Reshaping a nanobody against CutA

The target is the divalent-cation tolerance protein CutA, from the Bacteroidota/Chlorobiota group: MIASSVAIVITSFPDSEVASEVVNTLVAENLAACGTISGPSRSIYRWKGEVVQENEHTIILKTHQQCVTKLVNRLTTLHPYEVPEVLVFPAQSAAEGYESWVTSQCSRQFPTDPGSD

The starting binder is a 118-residue nanobody: QVQLVQSGGGLVQAGGSLRLSCAASVRVDKIYAMGWYRQAPGKQRELVADIRTLGRINYADSGKGRFTISRDNAKNTVYLQMNRLKPEDTAVYYCHALRYLPGREEAWGQGTQVTVSS

Backbone model:
């Protein structure tokens, strides 16, 4: 199975208002085609020897594979966490129209490769 | 663990001004929320002001228009400028920082007394 050019990036924020500002920035900069903010969600994890629970918001970003490095770098810079969850997944497939739309939204940020012509 | 070291405070007459400082052992521009709480005798600790990620600032109603919070990233320090102080502002003031590492972590300064005489 050949994967799509669409990549999915998942991250978590502690606050939906900050999440909205960051997602807006990433979309406005053409680093993501869109982002979905879900929650509040309950995150359960071990921290300093204890199982803790926190309310968070899950963010799902859709971008082009060629933009993943720039997107992850920018997201990490803007992220309120010092060690943020940033996970990248290729889409196994995408509907043709959606794939084309993601490409058109992100193409301004495609890297320039000196050896590619 | 973040260390917060406070300075400033003391005794001042009503109408006067004070500036509180809080130095952090980590970059203040990476802290999710950093600011000031206060606790008067017999009362709950309450927010006074904080600076949040992306530069958003919150002020409690009690200090609205009189207090200004600011951040100096080069010195890793947050300041609370308190003007037109009232006897009601008398309290112990605590610096507070909230950060996410991924885990949630809070730190408090040692506290400083602010006393406003009438």

The site on CutA includes a helix bearing Glu17, Val18, Glu21 and Val22, strands bearing Tyr45, Trp47, Glu54 and Glu56, and loops bearing Pro14, Asp15, Lys48 and Pro80 through Val83. The nanobody's CDR2 faces the helix, and its CDR3 runs along the loops and strands.

All structures and binding effects here come from computation, not experiment. Residues are numbered sequentially along each chain, with no antibody scheme. Mutations are always in the nanobody, and each mutant is compared with the working design, the best so far.

1. Q: Is predicted binding enhanced by R56Y with G103Y? A: No, diminished. In CDR2, Arg56 forms a salt bridge with the target's Glu17, while Gly103 in CDR3 only grazes its Tyr45 and Trp47. The mutant has no reliable modelled pose, so lost charge and added bulk are both suspects. The starting design stays.

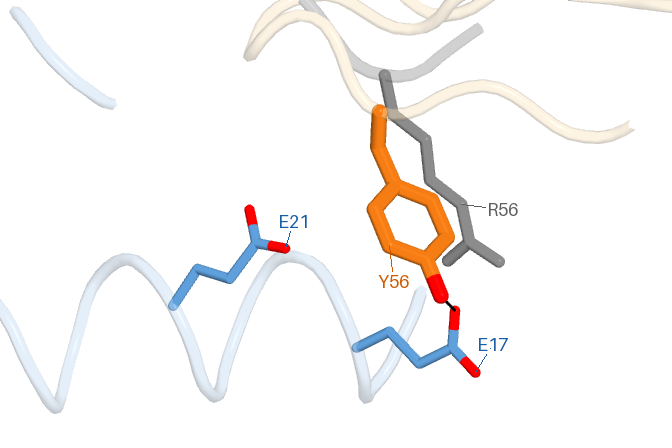
R56Y near the target's Glu17 and Glu21, with the old side chain gray, the new one orange and target residues blue. These views use one predicted model apiece and draw its polar contacts as dashes; the text follows the consensus of the predictions, so the two can differ.

2. Q: Stronger or weaker: which describes predicted binding with L101N? A: Weaker. Leu101 in CDR3 rests on the target's Trp47 and shares a backbone hydrogen bond with its Val83. The asparagine mutant cannot be placed with confidence. A small polar amide is probably a poor partner for the broad tryptophan ring.

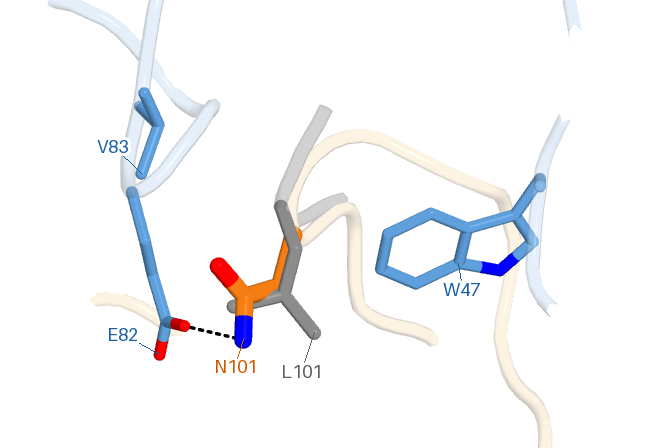
L101N beside the target's Trp47, Glu82 and Val83.

3. Q: Would R56F with Y100L be predicted to bind weaker than the working design, or stronger? A: Stronger, most likely. Phe56 gives up the salt bridge and lies against the target's Glu17, Val18 and Glu21, while the nanobody's Arg52 now pairs with Asp15 and Glu17. In CDR3, Leu100 keeps the tyrosine's contacts with the target's Pro14, Tyr81 and Glu82 backbone, and adds Pro80. Better nonpolar packing may help at either position, and both mutations enter the working design.

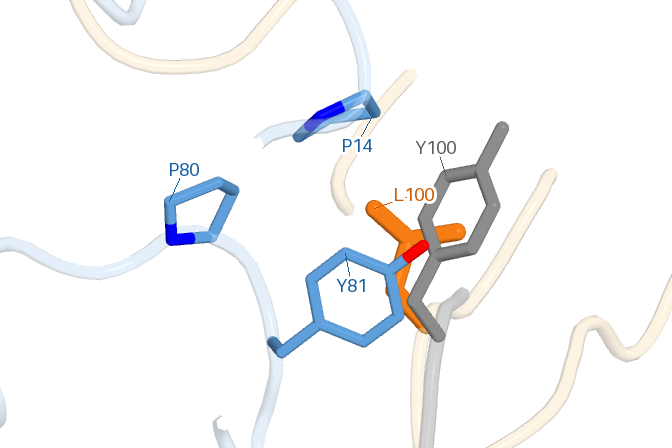
Y100L among the target's Pro14, Pro80 and Tyr81.

4. Q: Do Y32N and L101E enhance predicted binding? A: No, it is greatly diminished. Tyr32 in CDR1 covers the target's Pro14 and Pro80 and hydrogen-bonds to its Asp15. Leu101 lies against the target's Trp47 and Glu82. No dependable pose emerges, but losing a ring and putting acid beside acid could each hurt.

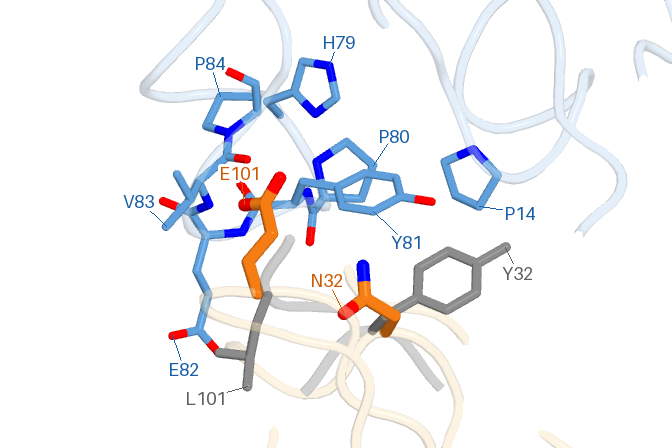
L101E and Y32N overlaid on the earlier design's pose, near the target's Pro14, Pro80, Glu82 and Val83.

5. Q: Pick the word for predicted binding with L100M and G103R: stronger or weaker? A: Weaker. Arg103 looks attractive, lying on the target's Tyr45 and Trp47 and forming a salt bridge with its Glu56. However, Met100 loses the target's Pro80, and the nanobody's Pro102 slips off Val83. New contacts do not guarantee a net gain.

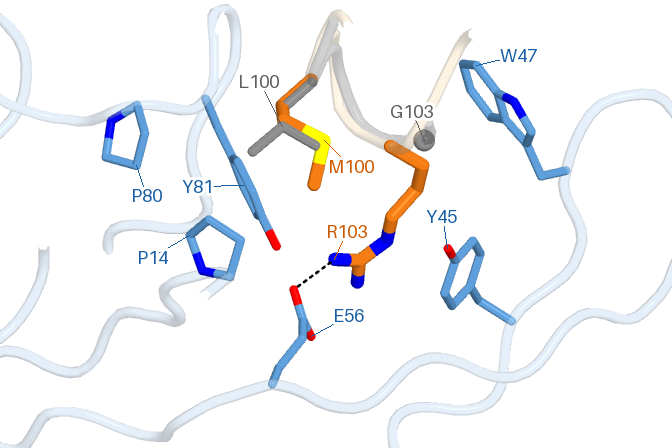
L100M and G103R with the target's Pro14, Tyr45, Trp47, Glu56, Pro80 and Tyr81.

6. Q: Would P102F with G103L be expected to bind weaker or stronger? A: Much weaker. Pro102 sits on the target's Trp47 and Val83, and the mutant has no trustworthy pose. Proline restricts a backbone and glycine allows unusual angles, so replacing both with bulky residues may reshape CDR3.

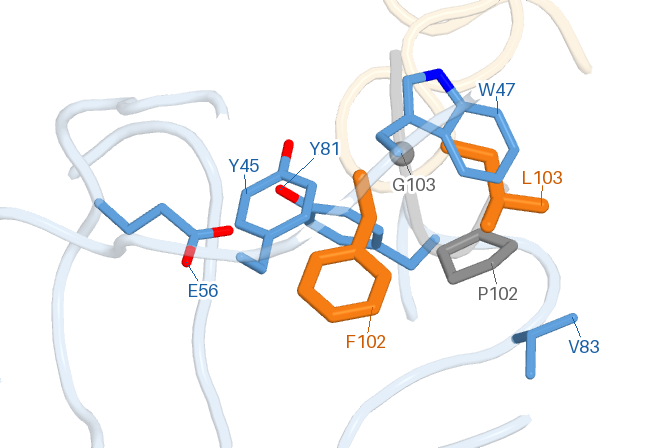
P102F and G103L overlaid on the earlier design's pose, near the target's Tyr45, Trp47 and Val83.

7. Q: Is predicted binding enhanced by R99Y with G103W? A: No, sharply diminished. Arg99 in CDR3 makes a salt bridge with the target's Glu82, which neutral tyrosine cannot reproduce. Tryptophan also puts the largest side chain where there was none. The pose is uncertain, and either change could be responsible.

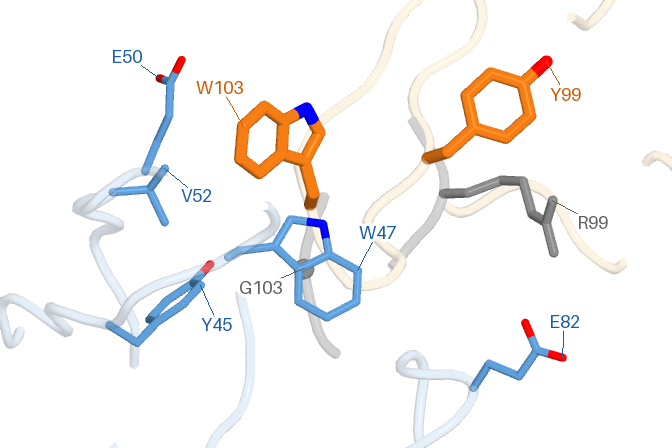
G103W and R99Y with the target's Tyr45, Trp47 and Glu82.

8. Q: Is stronger or weaker the word for predicted binding with P102R? A: Stronger. Proline touches the target's Trp47 and Val83, whereas arginine keeps Trp47 and trades Val83 for Tyr45. Its long chain and flat, positive tip plausibly suit aromatic rings with acidic neighbours. P102R joins the working design.

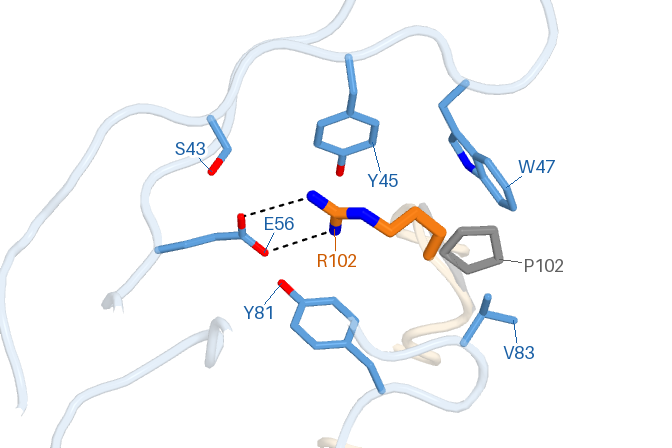
P102R near the target's Tyr45, Trp47, Glu56 and Val83.

9. Q: Would G103A be expected to bind weaker than the working design, or stronger? A: Far weaker, most likely. Alanine packs against the target's Tyr45 and Trp47, which glycine merely brushes. Yet the nanobody's Arg102 shifts from Tyr45 to Val83, and its Arg104 loses a backbone hydrogen bond to Trp47. Even a methyl group seems enough to unsettle the loop, so Gly103 stays.

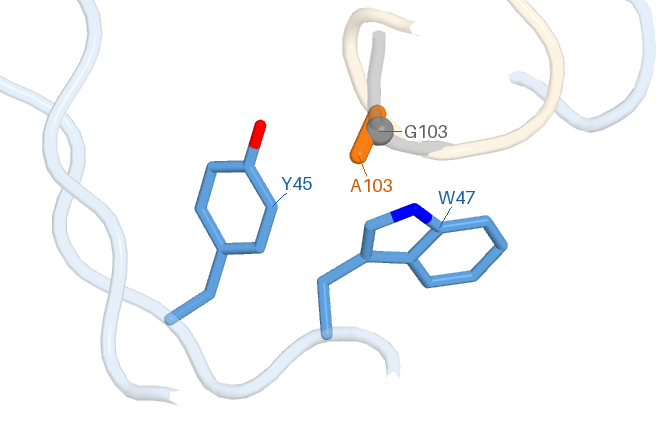
G103A against the target's Tyr45 and Trp47.

10. Q: Do F56D and L100I enhance predicted binding? A: No, they diminish it. Asp56 abandons the packing on the helix and brings a negative charge close to the target's Glu21. The nanobody's Arg52 also loses its salt bridges. Ile100 keeps the target's Tyr81 and the Glu82 backbone bond but lets go of Pro14 and Pro80. Repulsion and poorer fit may both contribute.

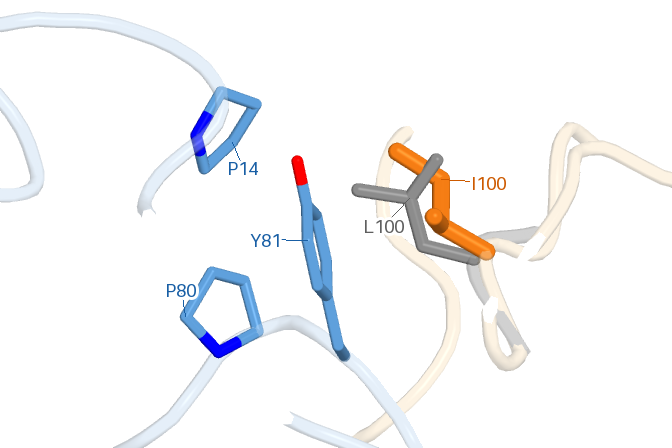
L100I beside the target's Pro14, Pro80 and Tyr81.

11. Q: Stronger or weaker: what is predicted for T53N with R104W? A: Much weaker. Thr53 in CDR2 touches the target's Val18. Arg104 in CDR3 has a backbone hydrogen bond to the target's Trp47 and a salt bridge with its Glu54. Tryptophan cannot supply that charge pairing, though without a credible pose the blame cannot be assigned.

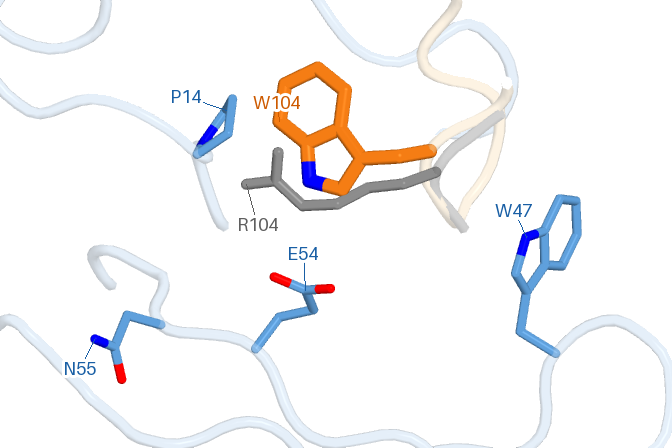
R104W near the target's Trp47, Glu54 and Asn55.

12. Q: Would L100M with L101M be predicted to bind weaker or stronger? A: Probably neither; roughly equal. Met100 loses the target's Pro14 and Pro80 but holds Tyr81, and Met101 lies on Trp47 and Glu82 just as leucine does. The backbone hydrogen bonds survive. Flexible, nonpolar methionine appears an adequate substitute, but the working design keeps its leucines.

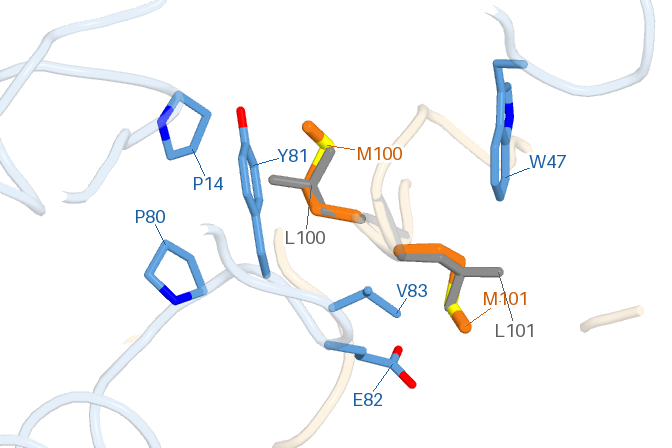
L100M and L101M with the target's Pro14, Trp47 and Pro80 through Val83.

13. Q: With Arg102 now in place, do L100M and G103R enhance predicted binding? A: No, it falls steeply, and this time no convincing pose is found. The previous mutant tolerates Met100, so suspicion falls on Arg103. It removes the glycine near the target's Tyr45 and Trp47 and makes three consecutive arginines, which may crowd or repel one another.

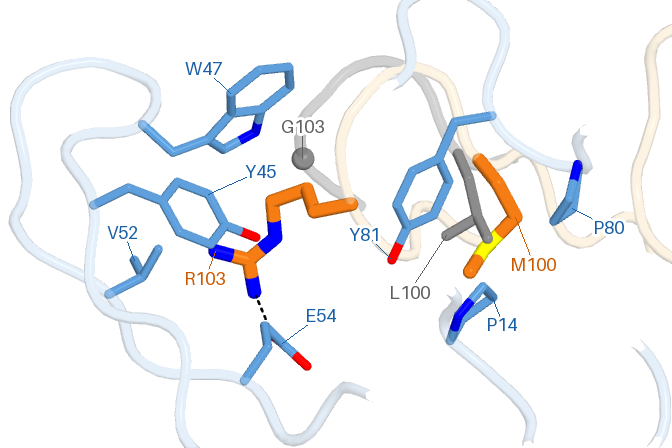
L100M and G103R with the target's Pro14, Tyr45, Trp47, Glu54, Pro80 and Tyr81.

14. Q: Which word fits predicted binding with T53I, stronger or weaker? A: Neither; about equal. Isoleucine keeps threonine's contact with the target's Val18 and extends to its Pro80. The extra nonpolar contact brings no clear benefit, suggesting that this position contributes little. Thr53 stays.

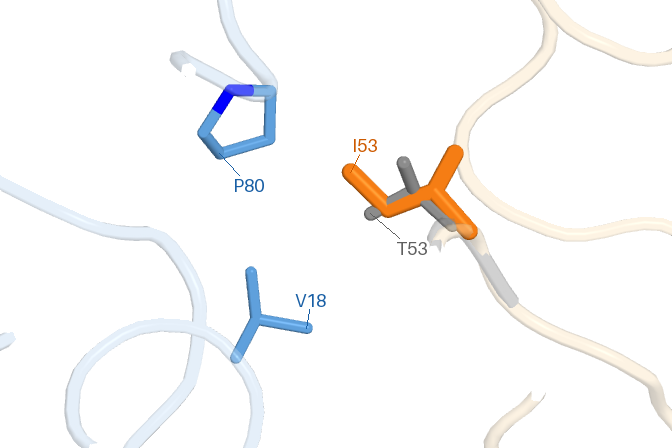
T53I between the target's Val18 and Pro80.

15. Q: Would Y32F with R104S be expected to bind weaker or stronger? A: Far weaker. Phe32 still covers the target's Pro14 and Pro80 but has no hydroxyl to bond with Asp15. Ser104 keeps the backbone bond to the target's Trp47 but loses both packing and salt bridge at Glu54. The nanobody's Leu100 also leaves Pro80. One or both of the lost polar interactions probably matter.

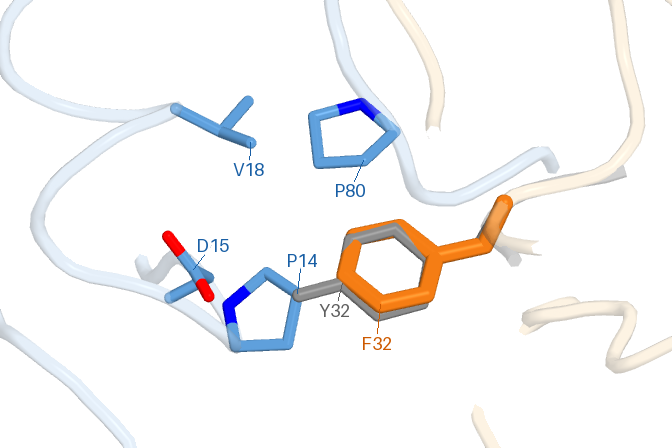
Y32F near the target's Pro14, Asp15, Val18 and Pro80.

16. Q: Is predicted binding enhanced by T53V with L100N? A: No, greatly diminished, and the pose is unresolved. Valine is close to threonine in shape, and isoleucine is tolerated at that spot by the target's Val18. The likelier cause is Asn100, a polar amide where leucine nestles among the target's Pro14, Pro80 and Tyr81.

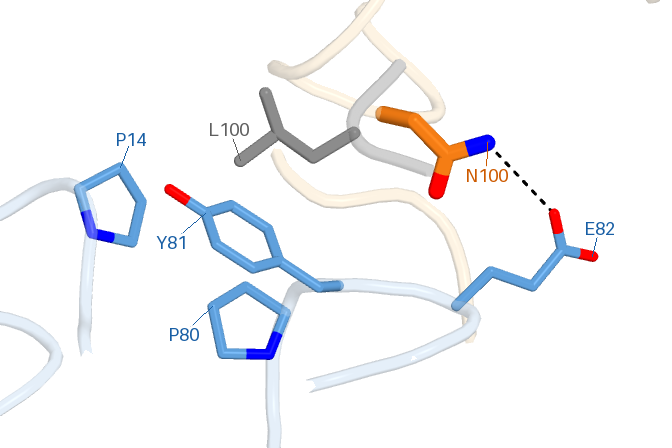
L100N among the target's Pro14, Pro80, Tyr81 and Glu82.

17. Q: Pick the word for predicted binding with R52N: stronger or weaker? A: Weaker, by a wide margin. Arg52 in CDR2 forms salt bridges with the target's Asp15 and Glu17, while short, neutral asparagine only skims Val18. The nanobody's Tyr32 loses its hydrogen bond to Asp15 too, and its new contact with Val18, like that of Leu54, does not compensate. This acidic patch appears to need a long, positive partner.

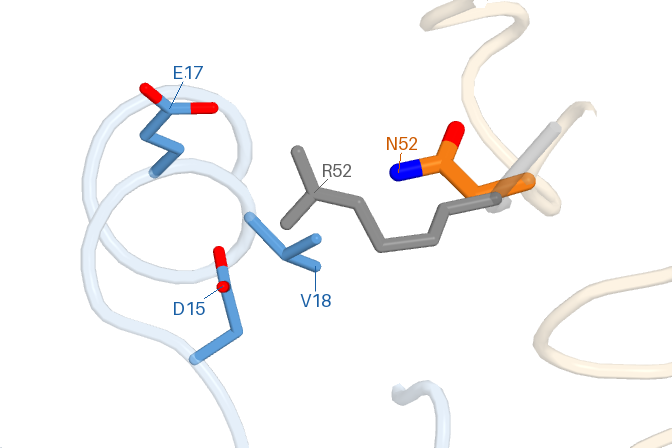
R52N near the target's Asp15, Glu17 and Val18.

18. Q: Would R52Y with G103K be predicted to bind weaker than the working design, or stronger? A: Much weaker, most likely. No firm pose is available to inspect. Tyrosine removes the charge facing the target's Asp15 and Glu17, and lysine replaces the glycine by its Tyr45 and Trp47. Both positions have already proved sensitive on their own.

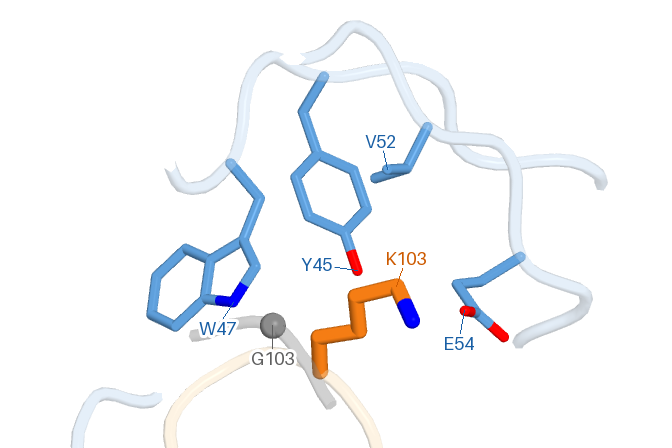
G103K near the target's Tyr45, Trp47, Val52 and Glu54.

19. Q: Do L54F and L101I enhance predicted binding? A: Yes, it is enhanced. In CDR2, Leu54 touches only the target's Glu21, whereas Phe54 spreads across Val18, Glu21 and Val22, with the nanobody's Thr53 leaving Val18. Ile101 retains leucine's contacts and adds a backbone hydrogen bond to the target's Glu82. The wider ring may cover the helix better, and β-branched isoleucine may steady an extended backbone. Their shares cannot be separated, and both are kept.

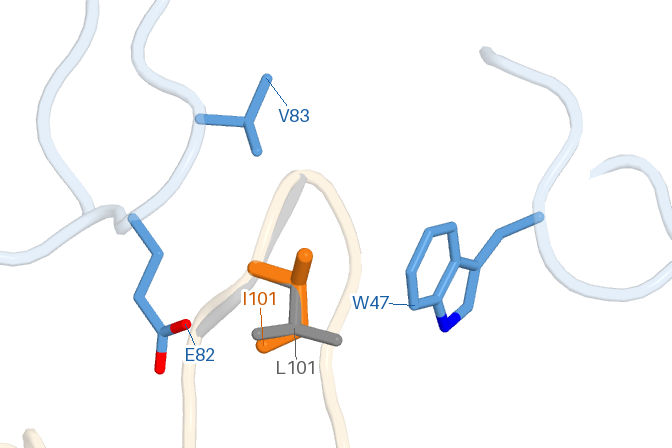
L101I against the target's Trp47, Glu82 and Val83.

That last mutant is the best design overall, carrying L54F, R56F, Y100L, L101I and P102R: QVQLVQSGGGLVQAGGSLRLSCAASVRVDKIYAMGWYRQAPGKQRELVADIRTFGFINYADSGKGRFTISRDNAKNTVYLQMNRLKPEDTAVYYCHALRLIRGREEAWGQGTQVTVSS

It is predicted to bind far better than the starting nanobody, with moderate confidence in the modelled interface. In this complex, the nanobody's Arg102 rests on the target's Tyr45 and forms a salt bridge with its Glu56.

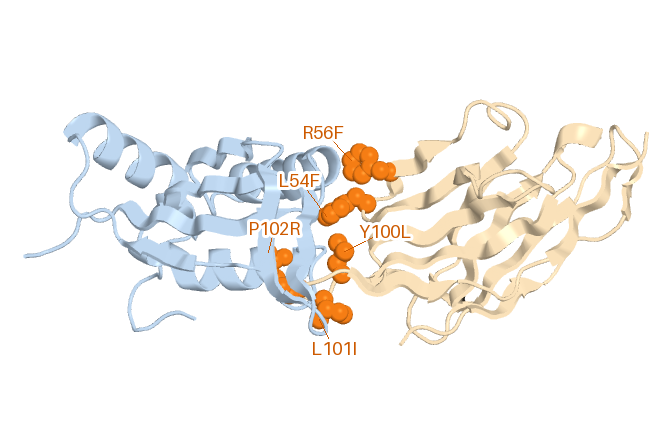
The final complex, with CutA pale blue, the nanobody pale orange and the side chains that differ from the start as orange spheres.

So what does CutA want from a binder? The predictions favor nonpolar packing surrounded by complementary charges. Phenylalanines at nanobody positions 54 and 56 cover the target's helix around Val18 and Glu21. Leucine at 100 fits among the target's Pro14, Pro80 and Tyr81, and a nonpolar residue such as isoleucine at 101 lies on Trp47, with both positions bonding to the backbone at Glu82 and Val83.

The best-supported charges are the nanobody's Arg52, facing Asp15 and Glu17, and Arg102, by Tyr45 and Glu56. Its Tyr32, Arg99 and Arg104 also look worth keeping, although each is changed only alongside another mutation. Its Glu105 pairs with the target's Lys48 but goes untested.

The predictions argue against polar residues at nanobody positions 100 and 101, acids beside the target's glutamates, and losing the charge at 52. They also favor leaving Gly103 alone, since every mutant with a side chain there fares worse, even when it makes new contacts.